# Designing a minibinder against a Flavobacteriaceae cobalamin-dependent protein

A phenylalanine sits beside a leucine and a proline on a loop of our target, a cobalamin-dependent protein from Flavobacteriaceae (possibly just one domain of it). That greasy loop, a neighbouring strand and nearby helices formed the site for a 63-residue minibinder.

Target: MYNSKLKNDDSYKKAQKLADVFAEQDGRRPRIMISKMKQDYLVQNTKVLATTFAHIGFDVDIAPLFETPQEITKQAIENDVHILSLSVSATNYKILIPQVISGLKKYGREDIMIIVGSTIPKQDYKFLFDAGVATIFNPDEDINKTAIEILTILVGL

Starting binder: SNRRRQRIRFSAREPGGEIPNITVDEEVDLDSPEEVQAFKDAFDPAEARYIALHEAYLRARAA

Folding the sequences together gives this model.
């Protein structure tokens, strides 16, 4: 009813405002790379994610499928992104995600924020946060909320 | 220019290639449904081409 409409509009405007604040502080738009680390039958979510972040005011890079953790790391560094969003299948993310994080550390780019956009069992949250993941979000949730969260961290609030 | 124009980029390299040669790189007016759809219409064939080349590369290595 009224709550859904107002919530979406309010969250969207708040996310946009934070993106503008970050851009003024940083000197460029927040830049996010969206990557799927493993074959995924549902490729459509990538386009929705990309256009949603773009509507908020991010510059968006879509990574190609089938990249190794090393290739993902190199592309994120070469494109000089602020945020790397990893979407993983259920099976080996506890191996693949730390490999990306280690790669960023190896190249002195720990400043690139890692977020995970997959359904992750709650028991694995501590492992991922300890490894260096900034946040985990459910792809079925309001992306504006996720944008507010990551931009709040980046702005330093 | 429109204040809501944002860059959306897909950039992939053919296996064995040195530089990106499958690229969609657009500044999109996010208030224009036509421009958003044009991006999607450009992205789908580019991704499909990349997938096909990647599959052909894997088949060639398996032989």
């Amino acid at each position: 009813m009224y709550n859904s409409k107002l919530k979406n509009d309010d969250s969207y405007k708040k996310a946009q405002k934070l993106a503008d604040v970050f851009a003024e502080q940083d000197g460029r738009r927040p830049r996010i790379m969206i990557s799927k680390m493993k074959q995924d039958y549902l490729v459509q979510n990538t386009k929705v994610l990309a256009t949603t972040f773009a509507h908020i005011g991010f510059d968006v890079d879509i990574a190609p499928l089938f990249e190794t953790p090393q290739e993902i790391t190199k592309q994120a560094i070469e494109n000089d992104v602020h945020i790397l969003s990893l979407s993983v299948s259920a099976t080996n993310y506890k191996i693949l995600i730390p490999q990306v994080i280690s790669g960023l550390k190896k190249y002195g780019r720990e400043d690139i924020m890692i977020i995970v956009g997959s359904t992750i069992p709650k028991q694995d949250y501590k492992f991922l946060f300890d490894a260096g993941v900034a946040t985990i979000f459910n792809p079925d949730e309001d992306i504006n909320k996720t944008a507010i969260e990551i931009l709040t961290i980046l702005v330093g609030l | 220019s429109n204040r809501r124009r944002q860059r959306i980029r897909f950039s992939a390299r053919e296996p064995g290639g040195e530089i990106p040669n499958i690229t969609v790189d657009e500044e999109v007016d996010l208030d224009s449904p036509e421009e958003v759809q044009a991006f999607k219409d450009a992205f789908d064939p580019a991704e499909a081409r990349y997938i096909a080349l990647h599959e052909a590369y894997l088949r060639a290595r398996a032989a």

At the start, the binder's first strand paired with target V60 and I62, while its helix reached the loop carrying F66. Every structure here was computed, and every effect on binding was judged from those models, not measured.

## 1. H54→Q

In the binder's helix, H54→Q was predicted to be damaging. Glutamine still lay against target F66, but binder K40 and D44 stopped packing on target K47. A flexible amide may have matched the phenyl ring less well than histidine did. The starting design stayed.

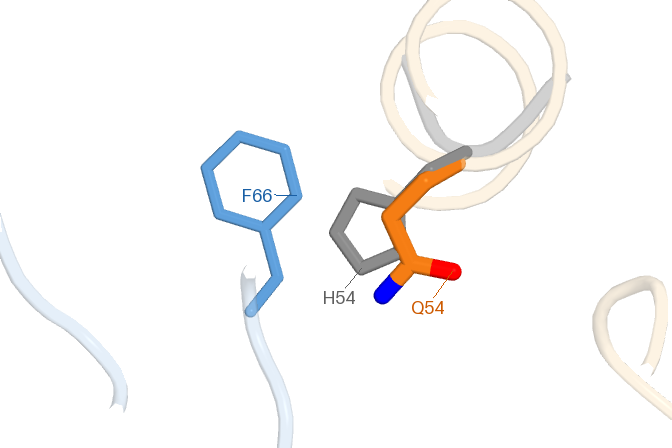
Binder H54→Q beside target F66, with the old side chain gray, the new one orange and target residues blue. In every panel, a dashed line is a polar contact in that particular model; the discussion ignores those that don't recur across predictions.

## 2. I51→L

The prediction for I51→L, also in the helix, was damaging. Both isomers touched target L65 and F66, so the contacts did not explain the loss. Isoleucine was retained.

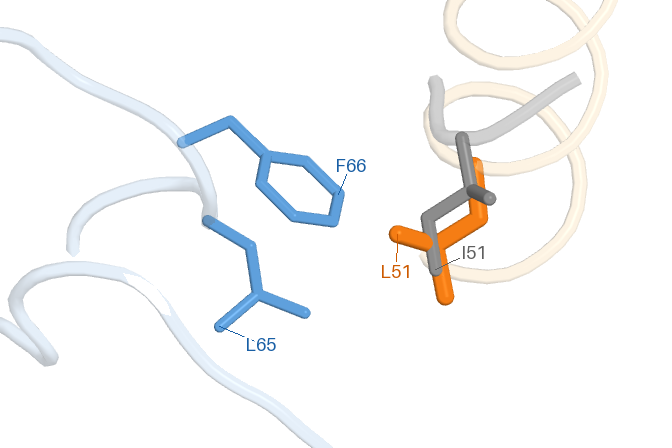
Binder I51→L with target L65 and F66.

## 3. A12→S, L30→M and E47→D

Together, A12→S, L30→M and E47→D were predicted to be severely damaging, and the binder could no longer be placed reliably. Previously, strand residue A12 had rested on target P64, loop residue L30 had covered target A54 and H55, and helix residue E47 had grazed target V43 and L65. This step could not single out a cause.

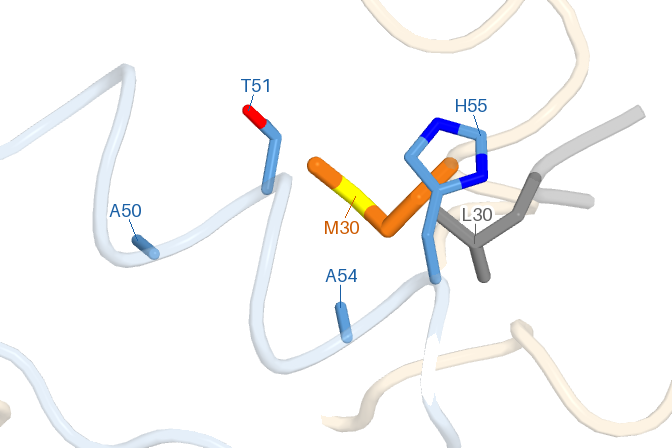
Binder L30→M, overlaid on the earlier pose, with target A50, T51, A54 and H55.

## 4. Q6→S

Q6→S, in the first strand, was predicted to be advantageous. Glutamine had leaned on target A54 and G57. Serine kept the A54 contact and hydrogen-bonded to target R29 and the backbone of A54 and F58. Binder I8 also reached target I62, and binder Y50 reached F66. A smaller side chain probably let the strand settle in, and this became the best design so far.

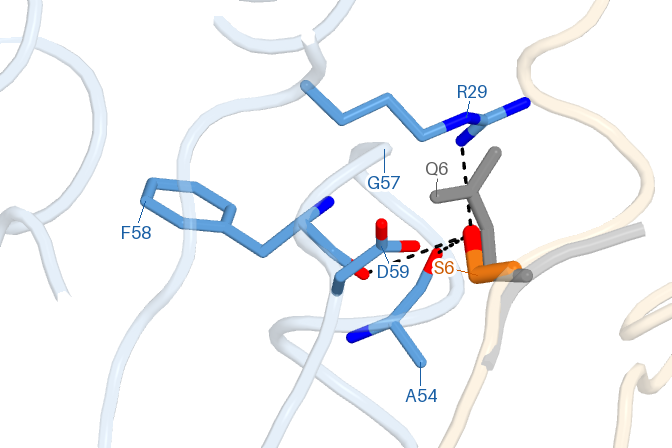
Binder Q6→S among target R29, A54, G57, F58 and D59.

## 5. E47→L

The helix substitution E47→L came out as severely damaging in the prediction. Glutamate had only brushed target L65, whereas leucine packed against target V43. An added hydrophobic contact hardly explains such a loss, and E47 stayed.

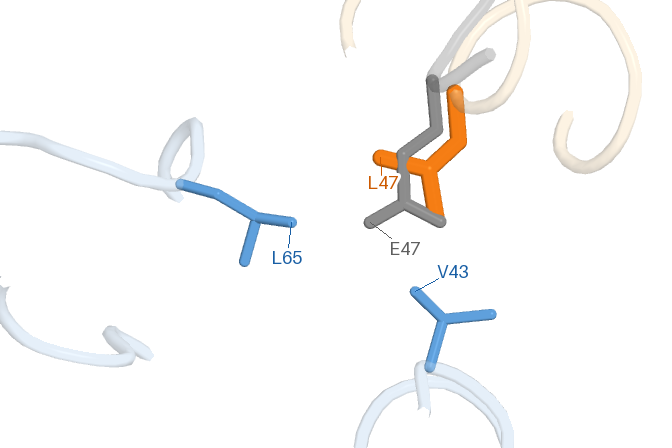
Binder E47→L near target V43 and L65.

## 6. R5→Y

R5→Y, early in the strand, was predicted to be tolerated. Either residue bonded to target R29 through its own backbone, which needs no particular side chain. The binder shifted, with R7 gaining a salt bridge to target D59 and F10 leaving target P64. With no net gain, R5 remained.

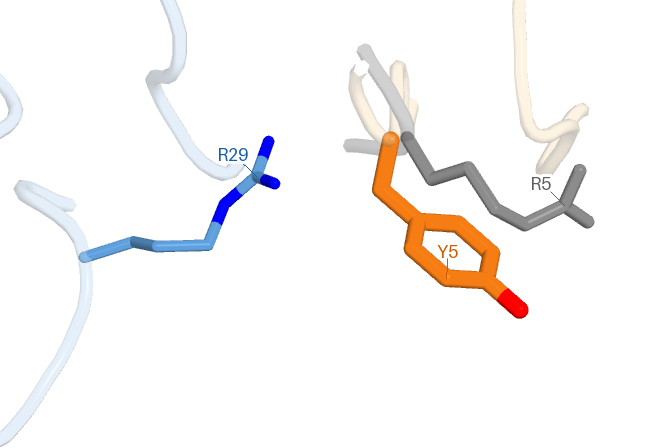
Binder R5→Y next to target R29.

## 7. I8→R

For the strand substitution I8→R, the predicted effect was severely damaging. Isoleucine had nestled against target A54 and I62, while the arginine variant had no dependable binding position. A long, charged side chain likely could not fit that nonpolar surface, and it was discarded.

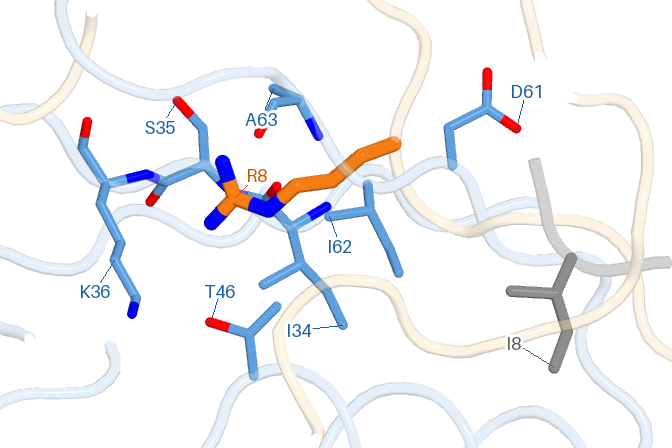
Binder I8→R, superposed on the earlier pose, with target I34, S35, K36, T46, D61, I62 and A63.

## 8. E47→D

On its own, E47→D was predicted to be severely damaging, leaving the complex uncertain. It may therefore have been enough to cause the loss in step 3. Glutamate's faint contact with target L65 offered no explanation, though aspartate's weaker preference for helices might have contributed. E47 was kept.

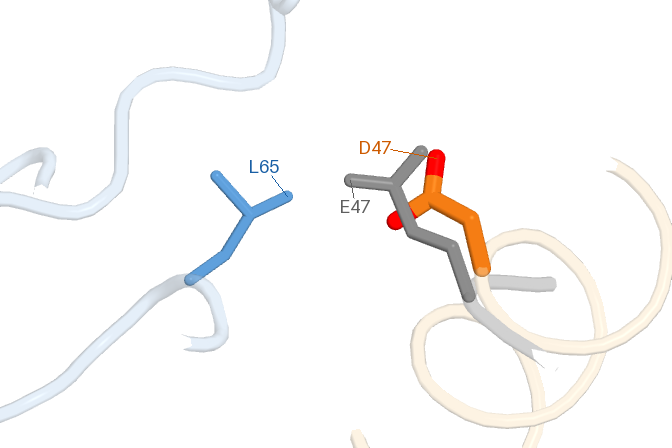
Binder E47→D beside target L65.

## 9. Y50→D

The models rated Y50→D, in the helix, severely damaging. Tyrosine had spread across target P64, L65 and F66 and hydrogen-bonded to the L65 backbone. With aspartate, no convincing complex emerged, presumably because a short, charged group could not cover the hydrophobic loop. Tyrosine stayed.

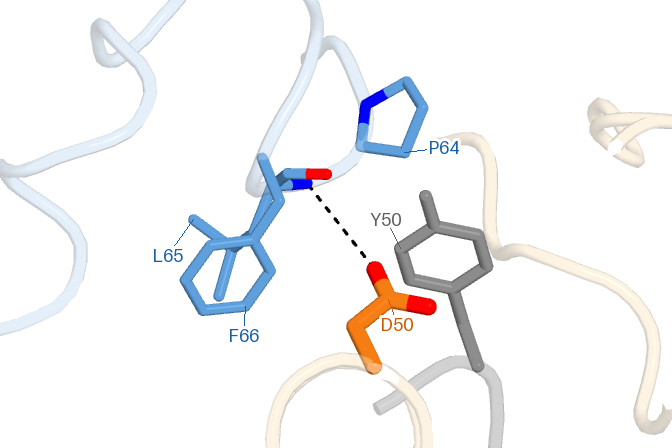
Binder Y50→D at target P64, L65 and F66.

## 10. R9→L, A12→K and D44→P

The combination of R9→L, A12→K and D44→P was predicted to be severely damaging and yielded no trustworthy placement. On the strand, R9 had formed a salt bridge with target D61, and A12 had touched target P64. In the helix, D44 had paired with target K47. Lost charge pairs, lysine's bulk or a helix-breaking proline could each have mattered. None was kept.

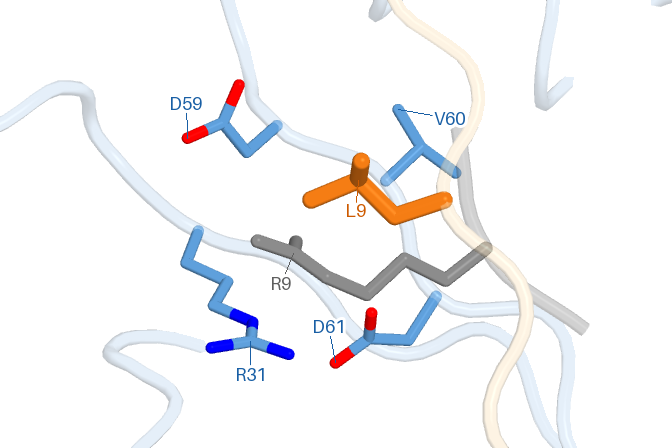
Binder R9→L with target R31, D59, V60 and D61.

## 11. R4→K, L30→I and D31→N

R4→K in the strand, with L30→I and D31→N in a loop, was predicted to be damaging. Position 4 only skimmed target R29 either way. Isoleucine kept leucine's contacts with target A54 and H55 and added a backbone bond to H55, but lost T51. Asparagine dropped aspartate's hydrogen bond to H55. A looser grip on that target helix was a plausible cause, and the set was rejected.

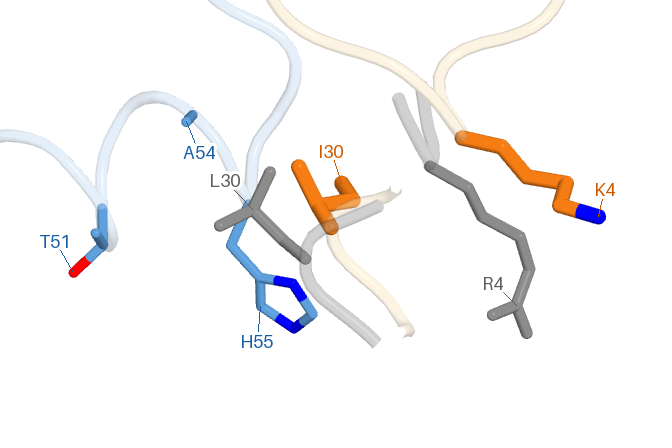
The L30→I and R4→K variant, with target T51, A54 and H55.

## 12. H54→N

At helix position 54, H54→N was predicted to be advantageous. Histidine had packed on target F66, while asparagine lay against target L65 and hydrogen-bonded to its backbone. The binder moved as well, bringing S6 to target H55 and I8 to target A50. The short amide may have suited the loop backbone better than step 1's longer glutamine. This was the new best design so far.

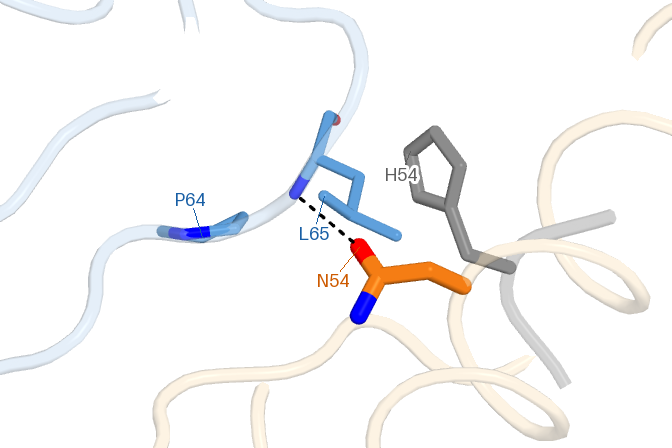
Binder H54→N near target P64 and L65, with the old binder overlaid on the new pose.

## 13. R7→Y, P20→V and K40→D

As a group, R7→Y, P20→V and K40→D were predicted to be advantageous. Tyrosine preserved the strand pairing with target V60 and packed on target D59, giving up arginine's salt bridge there and its proximity to positively charged target R29. Binder R5 took on both of those interactions. In the helix, D40 kept lysine's contacts with target K47 and T51 and added a hydrogen bond to target H55. Position 20, in the second strand, had no consistent target contact before or after. All three were carried forward, with no individual credit assignable.

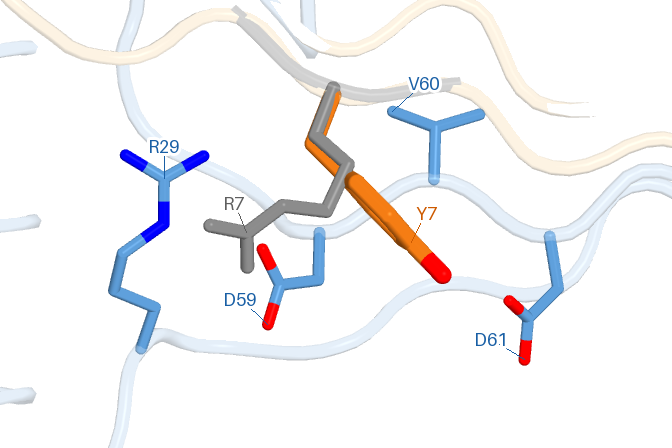
Binder R7→Y with target R29, D59, V60 and D61.

## 14. Y7→R

The reversal Y7→R was predicted to be tolerated. Arginine lost the packing on target D59 but held the backbone pairing with V60. Tyrosine was thus probably not essential to the previous gain, though it stayed in place.

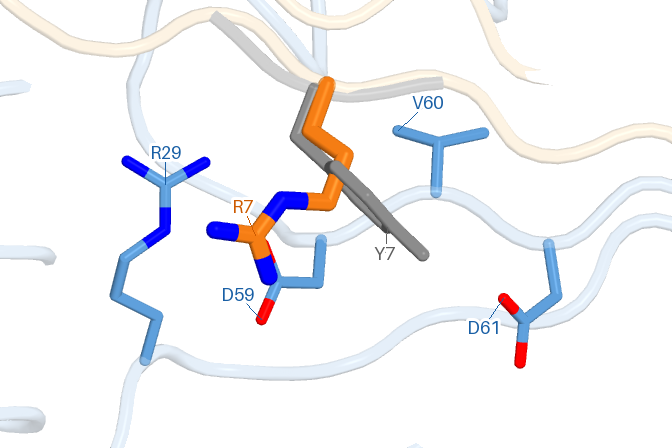
Binder Y7→R with target R29, D59, V60 and D61.

## 15. R9→I, F39→R and L58→A

A severely damaging prediction followed R9→I, F39→R and L58→A. Isoleucine maintained the strand pairing but lost the salt bridge to target D61. In the helix, arginine scarcely reached target A54 and H55, which F39 had covered, while alanine still touched target F66, as leucine had. Losing the charge pair or the hydrophobic bulk could have been responsible. The set was dropped.

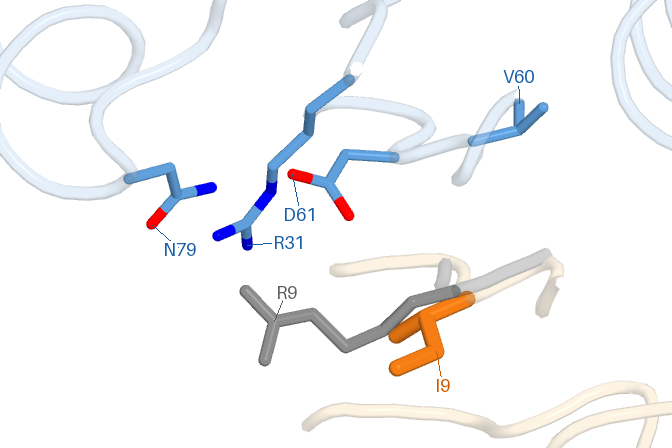
Binder R9→I with target R31, V60, D61 and N79.

## 16. D40→H

D40→H, in the helix, was predicted to be tolerated. Histidine reproduced aspartate's contacts with target K47, T51 and H55 and also reached target M1. Both side chains hydrogen-bonded to H55, suggesting that a negative charge was unnecessary. D40 remained.

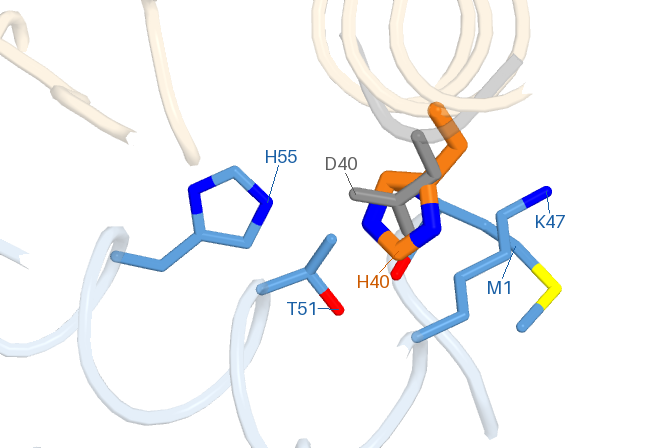
Binder D40→H among target M1, K47, T51 and H55.

## 17. I51→L

On this later design, I51→L was predicted to be tolerated. Both isomers now packed against target Y41 instead of L65 and F66. The changed surroundings may explain why the penalty from step 2 disappeared. Isoleucine was left in place.

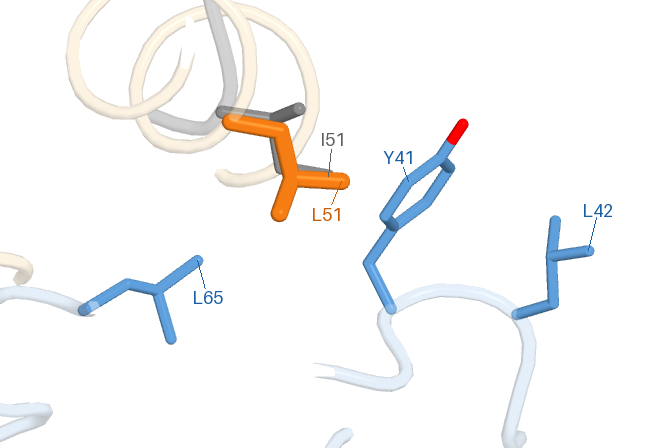
Binder I51→L near target Y41, L42 and L65.

## 18. S6→V

The models found the strand substitution S6→V tolerated. Valine kept the contact with target A54 but lost serine's hydrogen bond to H55, and binder F39 slipped off both residues. Compact size may have mattered more here than the hydroxyl. Serine was retained.

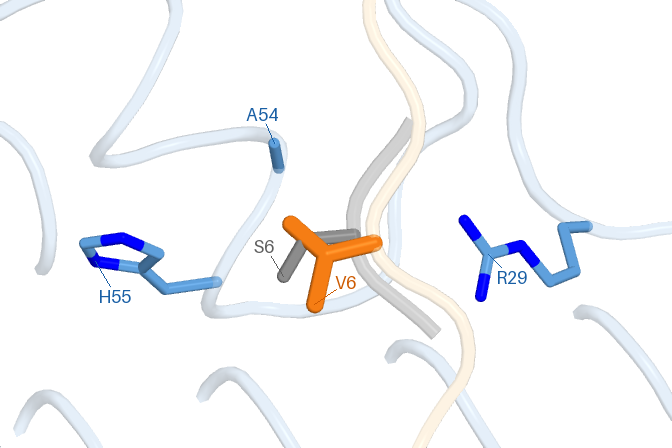
Binder S6→V with target R29, A54 and H55.

## What this target wants

The best design overall came from step 13 and carried Q6→S, R7→Y, P20→V, K40→D and H54→N. Its interface was confidently modelled, and its predicted binding was far better than at the start.

Final binder: SNRRRSYIRFSAREPGGEIVNITVDEEVDLDSPEEVQAFDDAFDPAEARYIALNEAYLRARAA

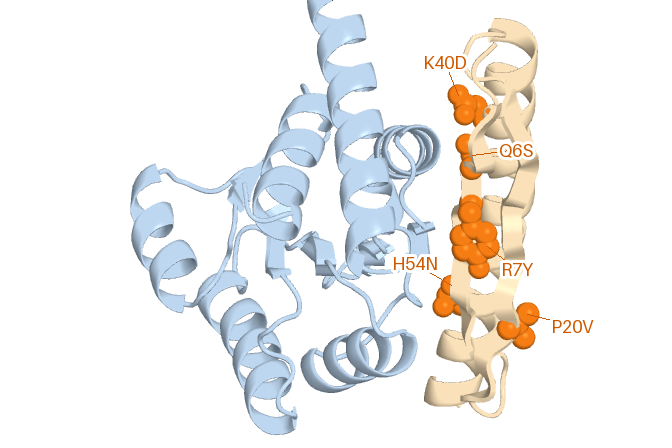
The final complex, target pale blue and binder pale orange, with side chains that differ from the start as orange spheres.

The predictions favored a binder strand paired with target V60 and I62, with a compact residue at position 6 and a hydrophobic one at position 8. Positions 5 and 7, bonding through their backbones, accepted arginine or tyrosine. In the final model, binder R4, R5, R9 and R13 formed salt bridges with target D20, D59, D61 and E67, respectively, although their individual worth was not established.

On the binder's helix, the predictions favored aromatic Y50 and the short amide of N54 against the target loop around L65. Binder F39 and F43 covered the target helix, D44 paired with target K47, and either aspartate or histidine at position 40 could bond to target H55.

The models argued against charged replacements for binder I8 or Y50, and against leucine or aspartate in place of E47, even though that glutamate made little contact with the target.